The target is a stress-response A/B barrel domain-containing protein from Bacteroidota.

Target sequence: MDTQTRREFISETGKATVMGGIGAFSSATWENQLAHKFIHHVYFWLKQPDSAADKQKLIAGLKKLASAKTIRMSHIGVPAATNRDVIDRSYAVSWLLVFDNAADQESYQNDPIHHQFIDDCSPLWQKVVVYDSVEPA

Starting nanobody, numbered sequentially along the chain: QVQLQESGGGLVQPGGSLRLSCAASGSVISSSAVGWYRQAPGKQREPVAISRADGSLRYAEPVKGRFTISRDNAQNKVYLQMNSLKPEDTAVYYCWLYRRENYEPSWGQGTQVTVSS

Predicted starting complex, target first:
């Protein structure tokens, strides 16, 4: 089904047809969209782990939360069907966010959309783990 | 761990009033989002009224104009004044406290509010 989706996003400038004109285009380079970003990665455990309704309500809340203005990229996940001793599949939903910087992540936490998410969805979870990361200095 | 204890629930006739109170352990109310949620039989727990540390307030649509949340930072308490009560307000009401550094909110044990003739 999703046989090739990443290839089309390698570079929007790398595939440009040179259309005459001097200086129309130089060779494209691969652009790392995560370069110099602040990554905020959240894992949720539900109070009722077997409740499909609670899981779907959390996912729906995250879809609304994804429209917060400082978010550059987001991913809503569930544990993949992978089995190795190092893989922790115990969470219910994961929430990956990419921001330009720490200030934009702070702004996200104060966004009214974030407040509404906490208000509406915090009854659903019992545990949250957060990993914030930046590039090494 | 913040412990929360509700009081003030009971049986009241339609059109009546009740005042719920929530006592928090520790002096954390002033820096927290605090509020009231309710759960009717067979329904999910839902927000009713929330007061944020910056002074902003949120009320669920069905209770706007009838319910008022307030906080007393000195006594470390949160209140819900419920006026013009209706049968559909019947639920267990829970005190809620949320701090940004801890995504895991604190909950009280709940107090029953019953509105019926």
């Amino acid at each position: 089904m999703d046989t090739q989706t990443r290839r089309e996003f390698i570079s929007e400038t790398g595939k440009a047809t040179v259309m005459g004109g001097i200086g129309a285009f130089s060779s494209a380079t691969w652009e790392n969209q995560l370069a110099h970003k602040f990554i905020h990665h959240v894992y949720f455990w539900l109070k009722q782990p077997d409740s499909a309704a609670d899981k779907q309500k959390l996912i729906a809340g995250l879809k609304k939360l994804a429209s917060a203005k400082t978010i550059r990229m987001s991913h809503i996940g569930v544990p993949a069907a992978t089995n190795r001793d190092v893989i922790d599949r115990s969470y219910a939903v994961s929430w990956l966010l990419v921001f330009d910087n720490a200030a934009d992540q702070e702004s996200y936490q104060n966004d009214p959309i974030h407040h509404q998410f906490i208000d509406d969805c915090s009854p659903l979870w019992q545990k949250v783990v957060v990993y914030d990361s930046v590039e090494p200095a | 761990q913040v412990q929360l204890q509700e009081s003030g629930g009971g049986l009241v006739q339609p059109g009546g009033s009740l005042r719920l109170s929530c006592a928090a352990s520790g002096s954390v109310i002033s820096s927290s989002a605090v509020g009231w949620y309710r759960q009717a039989p067979g329904k999910q727990r839902e927000p009713v009224a929330i007061s944020r540390a910056d002074g902003s307030l949120r009320y669920a649509e069905p209770v706007k104009g009838r319910f008022t949340i307030s906080r007393d930072n000195a006594q470390n308490k949160v209140y819900l004044q419920m006026n013009s009560l209706k049968p559909e307000d019947t639920a267990v009401y829970y005190c809620w406290l949320y701090r940004r550094e801890n995504y895991e909110p604190s909950w009280g044990q709940g107090t029953q509010v019953t509105v019926s003739s």

All structures are computed, and every effect reported here rests on a prediction of the interface rather than a measurement.

In the p.Glu104Val mutant, the predicted bond with the target is stronger than in the starting nanobody. Glu104, in CDR3, lies against target strand residues Gln126 and Lys127 and hydrogen-bonds to the backbone of Val128. Valine gives up that bond but packs against all three residues. A compact nonpolar side chain may suit this strand better than a carboxylate, which is costly to shield from water. This mutant becomes the working design.

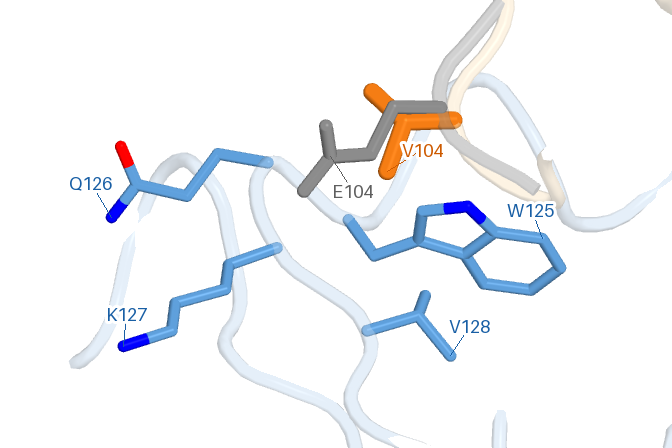
Replacement p.Glu104Val beside target Gln126, Lys127 and Val128, with the old side chain gray, the new one orange and target residues blue. Throughout, dashed lines are the polar contacts of just the one model drawn; a bond that most other predictions lack is treated as absent in the text.

Combining p.Arg52Tyr and p.Arg58Ala in CDR2 with p.Pro105Ile in CDR3 has this predicted consequence: binding worsens greatly. In the working design, both arginines form salt bridges with target Asp119, Arg58 also pairs with Asp120, and Pro105 rests on Ser122. The mutant yields no reliable complex, so its contacts are unknown. Stripping the positive charges from this acidic helix is a plausible cause, but the replacements cannot be judged separately.

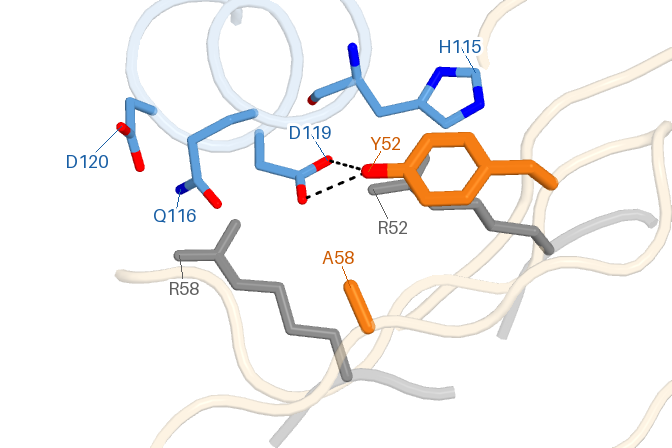
Replacements p.Arg52Tyr and p.Arg58Ala with target His115, Gln116, Asp119 and Asp120.

With p.Pro105Gln included, the binder is expected to fall far short of the working design. Glutamine keeps proline's contact with target Ser122 and adds hydrogen bonds to that serine and to the backbone of Trp125. Next door, however, binder Val104 loses its hold on Gln126 and Lys127. Proline's rigid ring probably shapes this end of CDR3, a service that extra hydrogen bonds do not replace.

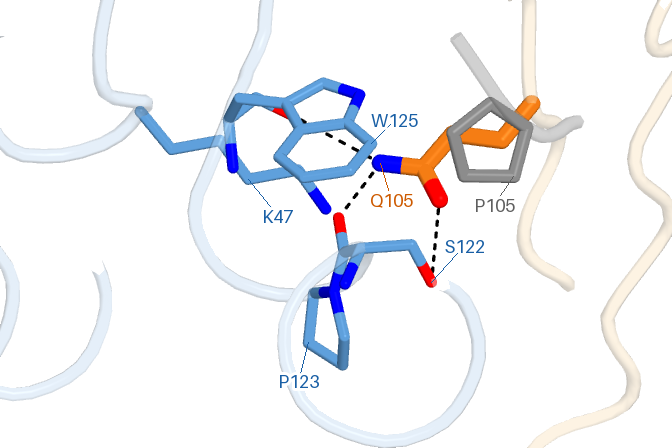
Replacement p.Pro105Gln near target Ser122, Pro123 and Trp125.

In the mutant carrying p.Ile50Tyr, p.Arg52Asn and p.Arg58Pro, modelled binding is weaker than in the working design. All three CDR2 positions originally touch target Asp119, and none does afterward. The nanobody shifts, placing Tyr50 on Pro112 and His115, Asn52 on Asn110 and His115, and Pro58 on Pro112. Framework Tyr37 also loses its contacts with the target's Asp119 backbone and Pro123. This suggests that the grip around Asp119 helps set the binding orientation.

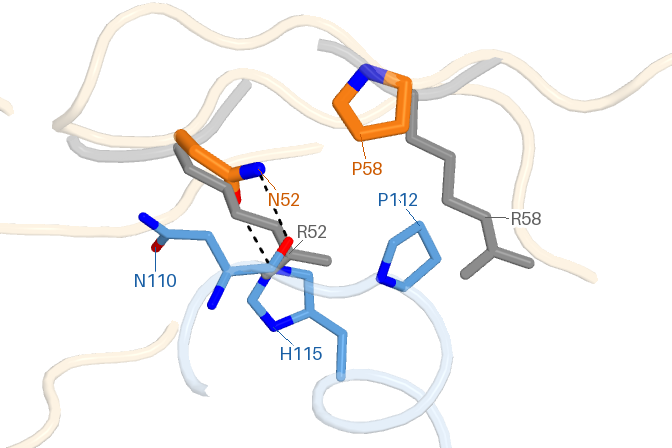
Replacements p.Arg52Asn and p.Arg58Pro near target Asn110, Pro112 and His115, with the old binder laid onto the new pose.

For p.Arg52His alone, the prediction is that binding holds. Histidine still packs on target His115 and trades arginine's salt bridge with Asp119 for a hydrogen bond, while binder Asp54 gains a hydrogen bond to His115. Position 52 therefore seems not to need a full positive charge, at least with Arg58 in place. The working design keeps Arg52.

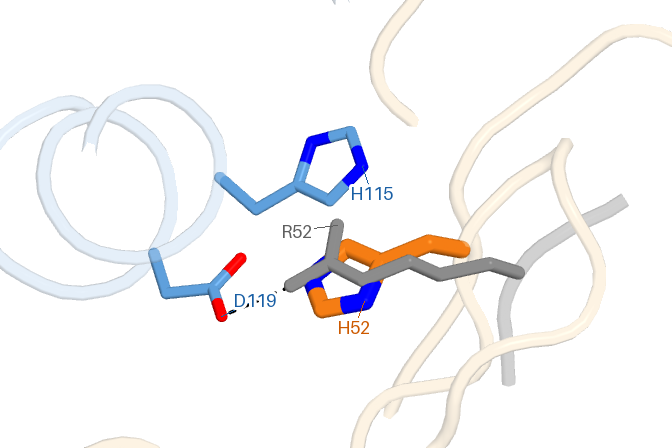
Replacement p.Arg52His with target His115 and Asp119.

A binder with p.Ile50His is expected to underperform the working design. Isoleucine and histidine both pack against target Asp119, so the contacts do not explain the loss. The polar ring may sit poorly in a CDR2 that still holds Arg52, and the replacement is set aside.

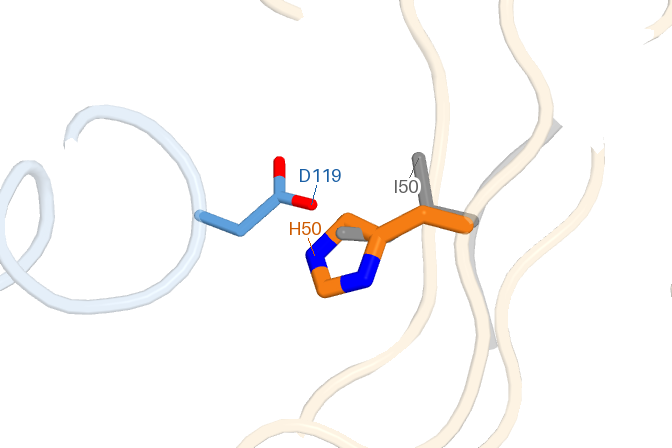
Replacement p.Ile50His against target Asp119.

In the p.Tyr98Phe mutant, the computed interaction is stronger than in the working design. This CDR3 ring covers target Ile118 before and after, and binder Tyr103 regains a packing contact with His114 that disappeared when Val104 came in. The tyrosine hydroxyl has no hydrogen-bond partner on the target, so removing it probably improves the match to a hydrophobic spot. Phe98 joins Val104 in the working design.

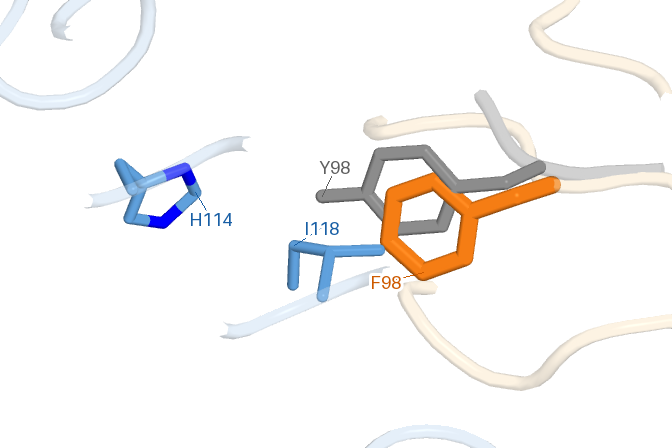
Replacement p.Tyr98Phe beside target His114 and Ile118.

When p.Ile50Leu, p.Arg58Lys and p.Phe98Tyr are made together, predicted binding worsens sharply. Leu50 still touches target Asp119, and Tyr98 still covers Ile118. Lys58 keeps the salt bridge to Asp119 and hydrogen-bonds to Gln116, but loses arginine's packing on Asp119 and its pairing with Asp120. The restored hydroxyl probably costs something, and lysine may be a poor substitute for the broad guanidinium group, though their shares are unresolved.

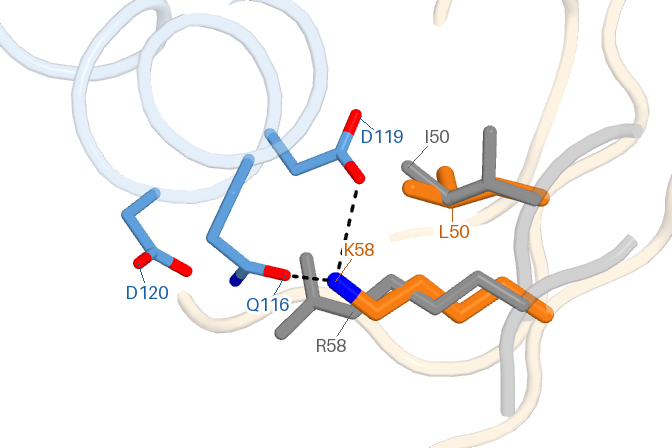
Replacements p.Arg58Lys and p.Ile50Leu near target Gln116, Asp119 and Asp120.

With p.Arg52Phe, p.Arg100Ser and p.Tyr103Lys included, the binder is predicted to trail the working design by a wide margin. Before the change, Arg52 engages target His115 and Asp119, and CDR3 Arg100 pairs with Glu106. Tyr103 lies among His114, Ile118, Trp125 and Val128. No dependable pose emerges afterward. Losing charge pairing while placing lysine in a largely nonpolar site may be too much at once, but no single replacement can be blamed.

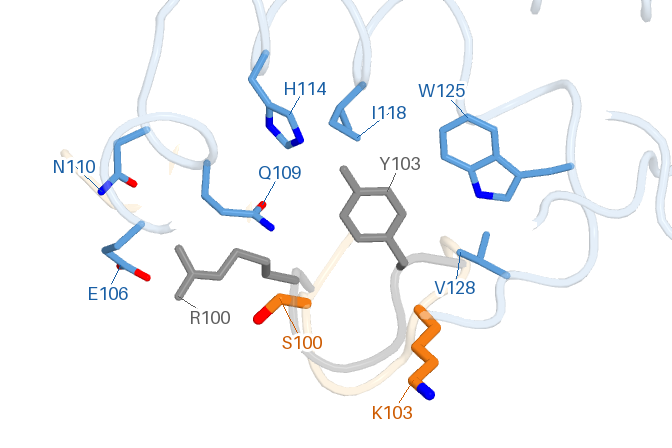
Replacements p.Tyr103Lys and p.Arg100Ser, laid onto the earlier design's pose, near target Glu106, Gln109, His114, Ile118, Trp125 and Val128.

In the mutant with p.Arg52Lys, p.Trp96Leu and p.Val104Leu, the expected bond with the target is much weaker than in the working design. The original residues hold target His115 and Asp119 through Arg52, Ile118 and Ser122 through CDR3 Trp96, and Gln126 and Lys127 through Val104. The mutant cannot be placed with confidence. Each replacement keeps the charge or hydrophobicity of its predecessor, which suggests that shape or hydrogen bonding matters at one or more of these sites.

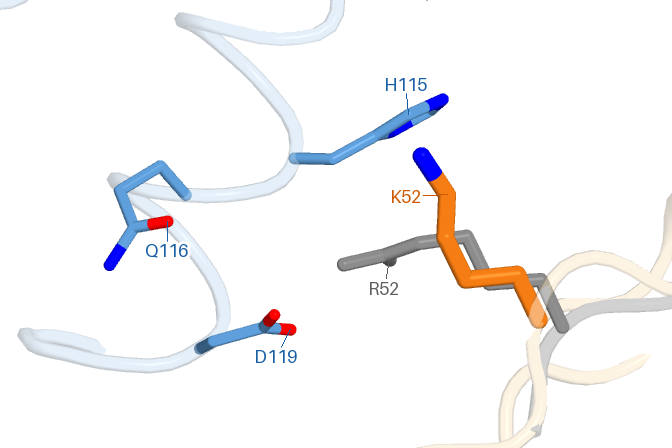
Replacement p.Arg52Lys, laid onto the earlier design's pose, with target His115, Gln116 and Asp119.

The computed consequence of p.Trp96Tyr is that binding worsens. Tyrosine preserves the hydrogen bond to target Ser122 but no longer packs on Ile118. The larger indole appears to do both jobs at once, so Trp96 stays.

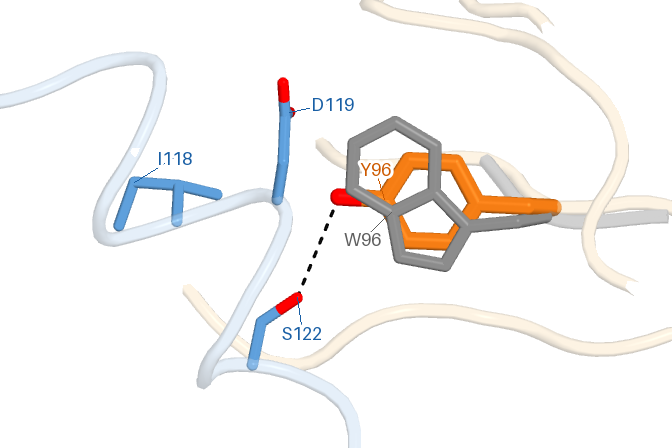
Replacement p.Trp96Tyr near target Ile118, Asp119 and Ser122.

As long as p.Ile50His, p.Arg52His and p.Asn102Thr are included together, the binder is predicted to outbind the working design. His50 takes over the packing on target Asp119, and His52 replaces the salt bridge with hydrogen bonding to Asp119 and His115. CDR3 position 102 makes no lasting target contact as either residue. Elsewhere, binder Asp54 bonds to His115, Phe98 reaches Ser122 and Arg100 bonds to Asn110, while some framework contacts fall away.

Neither histidine helped alone in the earlier Tyr98 background. They may suit each other as neighbors, or Thr102 or Phe98 may contribute indirectly. All three replacements enter the working design.

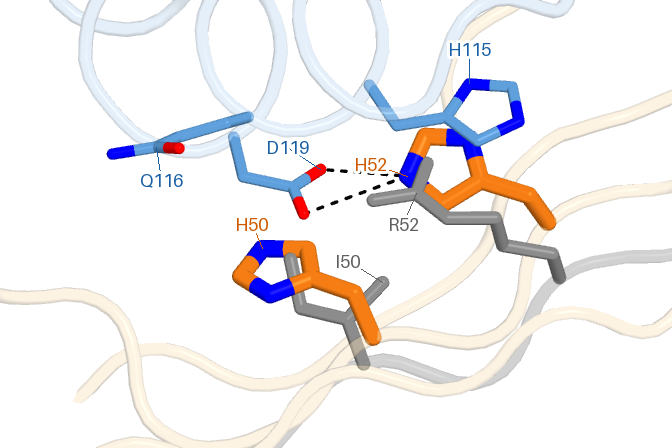
Replacements p.Arg52His and p.Ile50His with target His115, Gln116 and Asp119.

In the p.Phe98Met mutant, modelled binding is about as strong as in the working design. Methionine keeps the contact with target Ile118 but not with Ser122. Binder Arg100 loosens from Gln109 and Asn110, while CDR2 gains contacts, including His52 on Ile118. A long, flexible nonpolar chain seems an adequate stand-in for the ring, but Phe98 is retained.

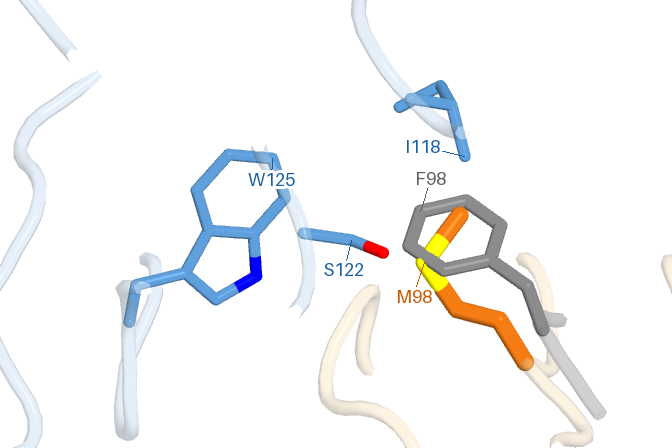
Replacement p.Phe98Met near target Ile118, Ser122 and Trp125.

For p.Tyr103Trp, the predicted result is that binding holds. Tryptophan keeps the packing on target His114, Ile118, Trp125 and Val128 and the backbone hydrogen bond with Trp125. It also reaches Phe44 and Phe117, but loses tyrosine's hydrogen bond to His114. The added burial may simply offset that loss, and Tyr103 remains.

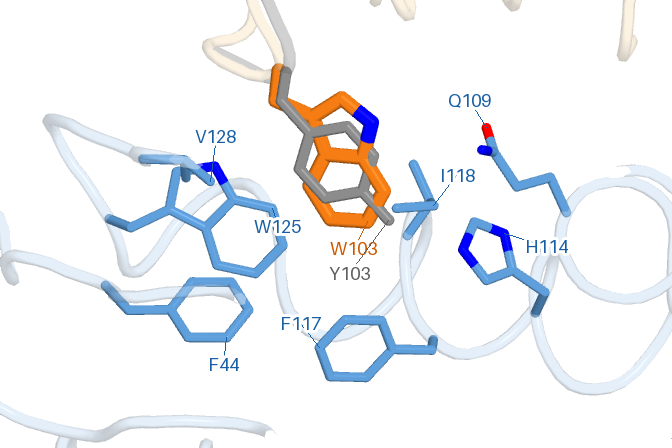
Replacement p.Tyr103Trp among target Phe44, His114, Phe117, Ile118, Trp125 and Val128.

A binder that includes p.Ser31Ala, p.His50Ile and p.His52Tyr is expected to perform far below the working design. CDR1 position 31 has no stable target contact either way, and Ile50 packs on target Asp119 as histidine does. Tyr52 still touches His115 and bonds to Asp119, but lacks the hydrogen bond to His115. Such modest contact changes hardly explain so large a drop. Breaking up the histidine pair or crowding the site with tyrosine may contribute.

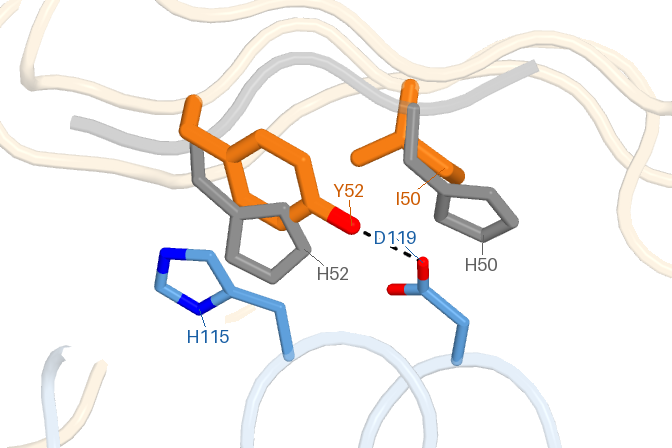
Replacements p.His52Tyr and p.His50Ile with target His115 and Asp119.

In the p.Phe98Val mutant, the predicted bond with the target is weaker than in the working design. Valine touches target Ile118 but not Ser122, binder Arg100 loses contacts with Gln109 and Asn110, and Tyr103 swaps its hydrogen bond from His114 to Gln109. Methionine shares the Ser122 and Arg100 losses without penalty, so the likelier explanation is that short, branched valine fills the space poorly. Phe98 stays.

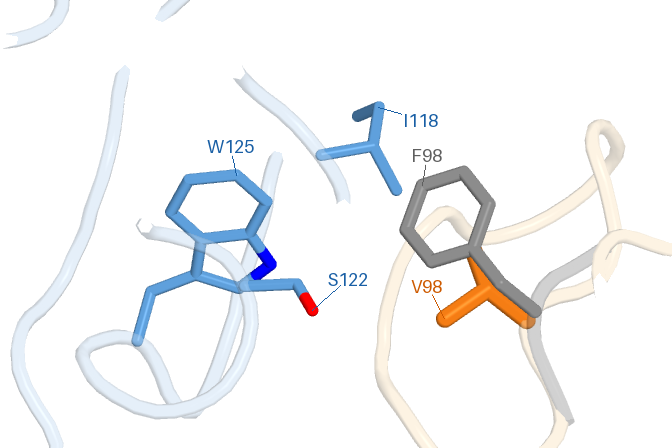
Replacement p.Phe98Val near target Ile118, Ser122 and Trp125.

The best design overall carries p.Ile50His, p.Arg52His, p.Tyr98Phe, p.Asn102Thr and p.Glu104Val. It has a confidently modelled interface and is predicted to bind far better than the starting nanobody.

Final sequence: QVQLQESGGGLVQPGGSLRLSCAASGSVISSSAVGWYRQAPGKQREPVAHSHADGSLRYAEPVKGRFTISRDNAQNKVYLQMNSLKPEDTAVYYCWLFRRETYVPSWGQGTQVTVSS

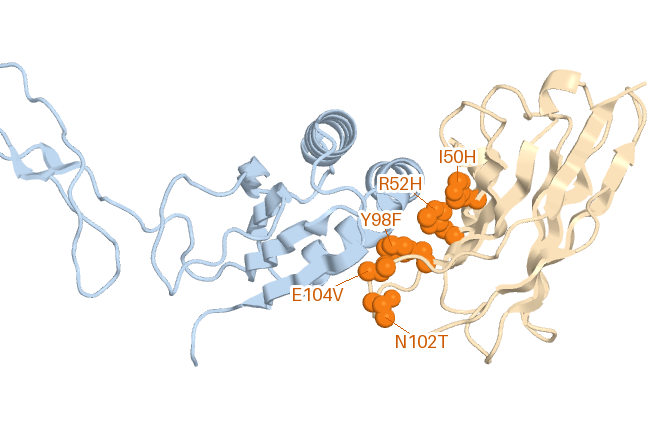
The whole final complex, with the target pale blue, the binder pale orange and side chains that differ from the start as orange spheres.

The predictions favor a binder that covers target Ile118 with large hydrophobic side chains and meets Asp119 with polar ones. In CDR3, that means tryptophan at 96, phenylalanine or methionine at 98, and tyrosine or tryptophan at 103. Valine at 104 suits the strand at Gln126, with proline at 105 against Ser122. In CDR2, the favored arrangement around target His115 and Asp119 is histidine at both 50 and 52, backed by Arg58 and tested only alongside Thr102. Binder Arg100 pairs with target Glu106 and framework Tyr37 and Trp107 rest on Pro123, although none of these was varied alone.

The predictions argue against tyrosine at 96, tyrosine or valine at 98, glutamine at 105, and His50 introduced by itself. They also discourage changing several contacting residues in ways that give up Arg58 or the CDR3 aromatics, even when the replacements look conservative.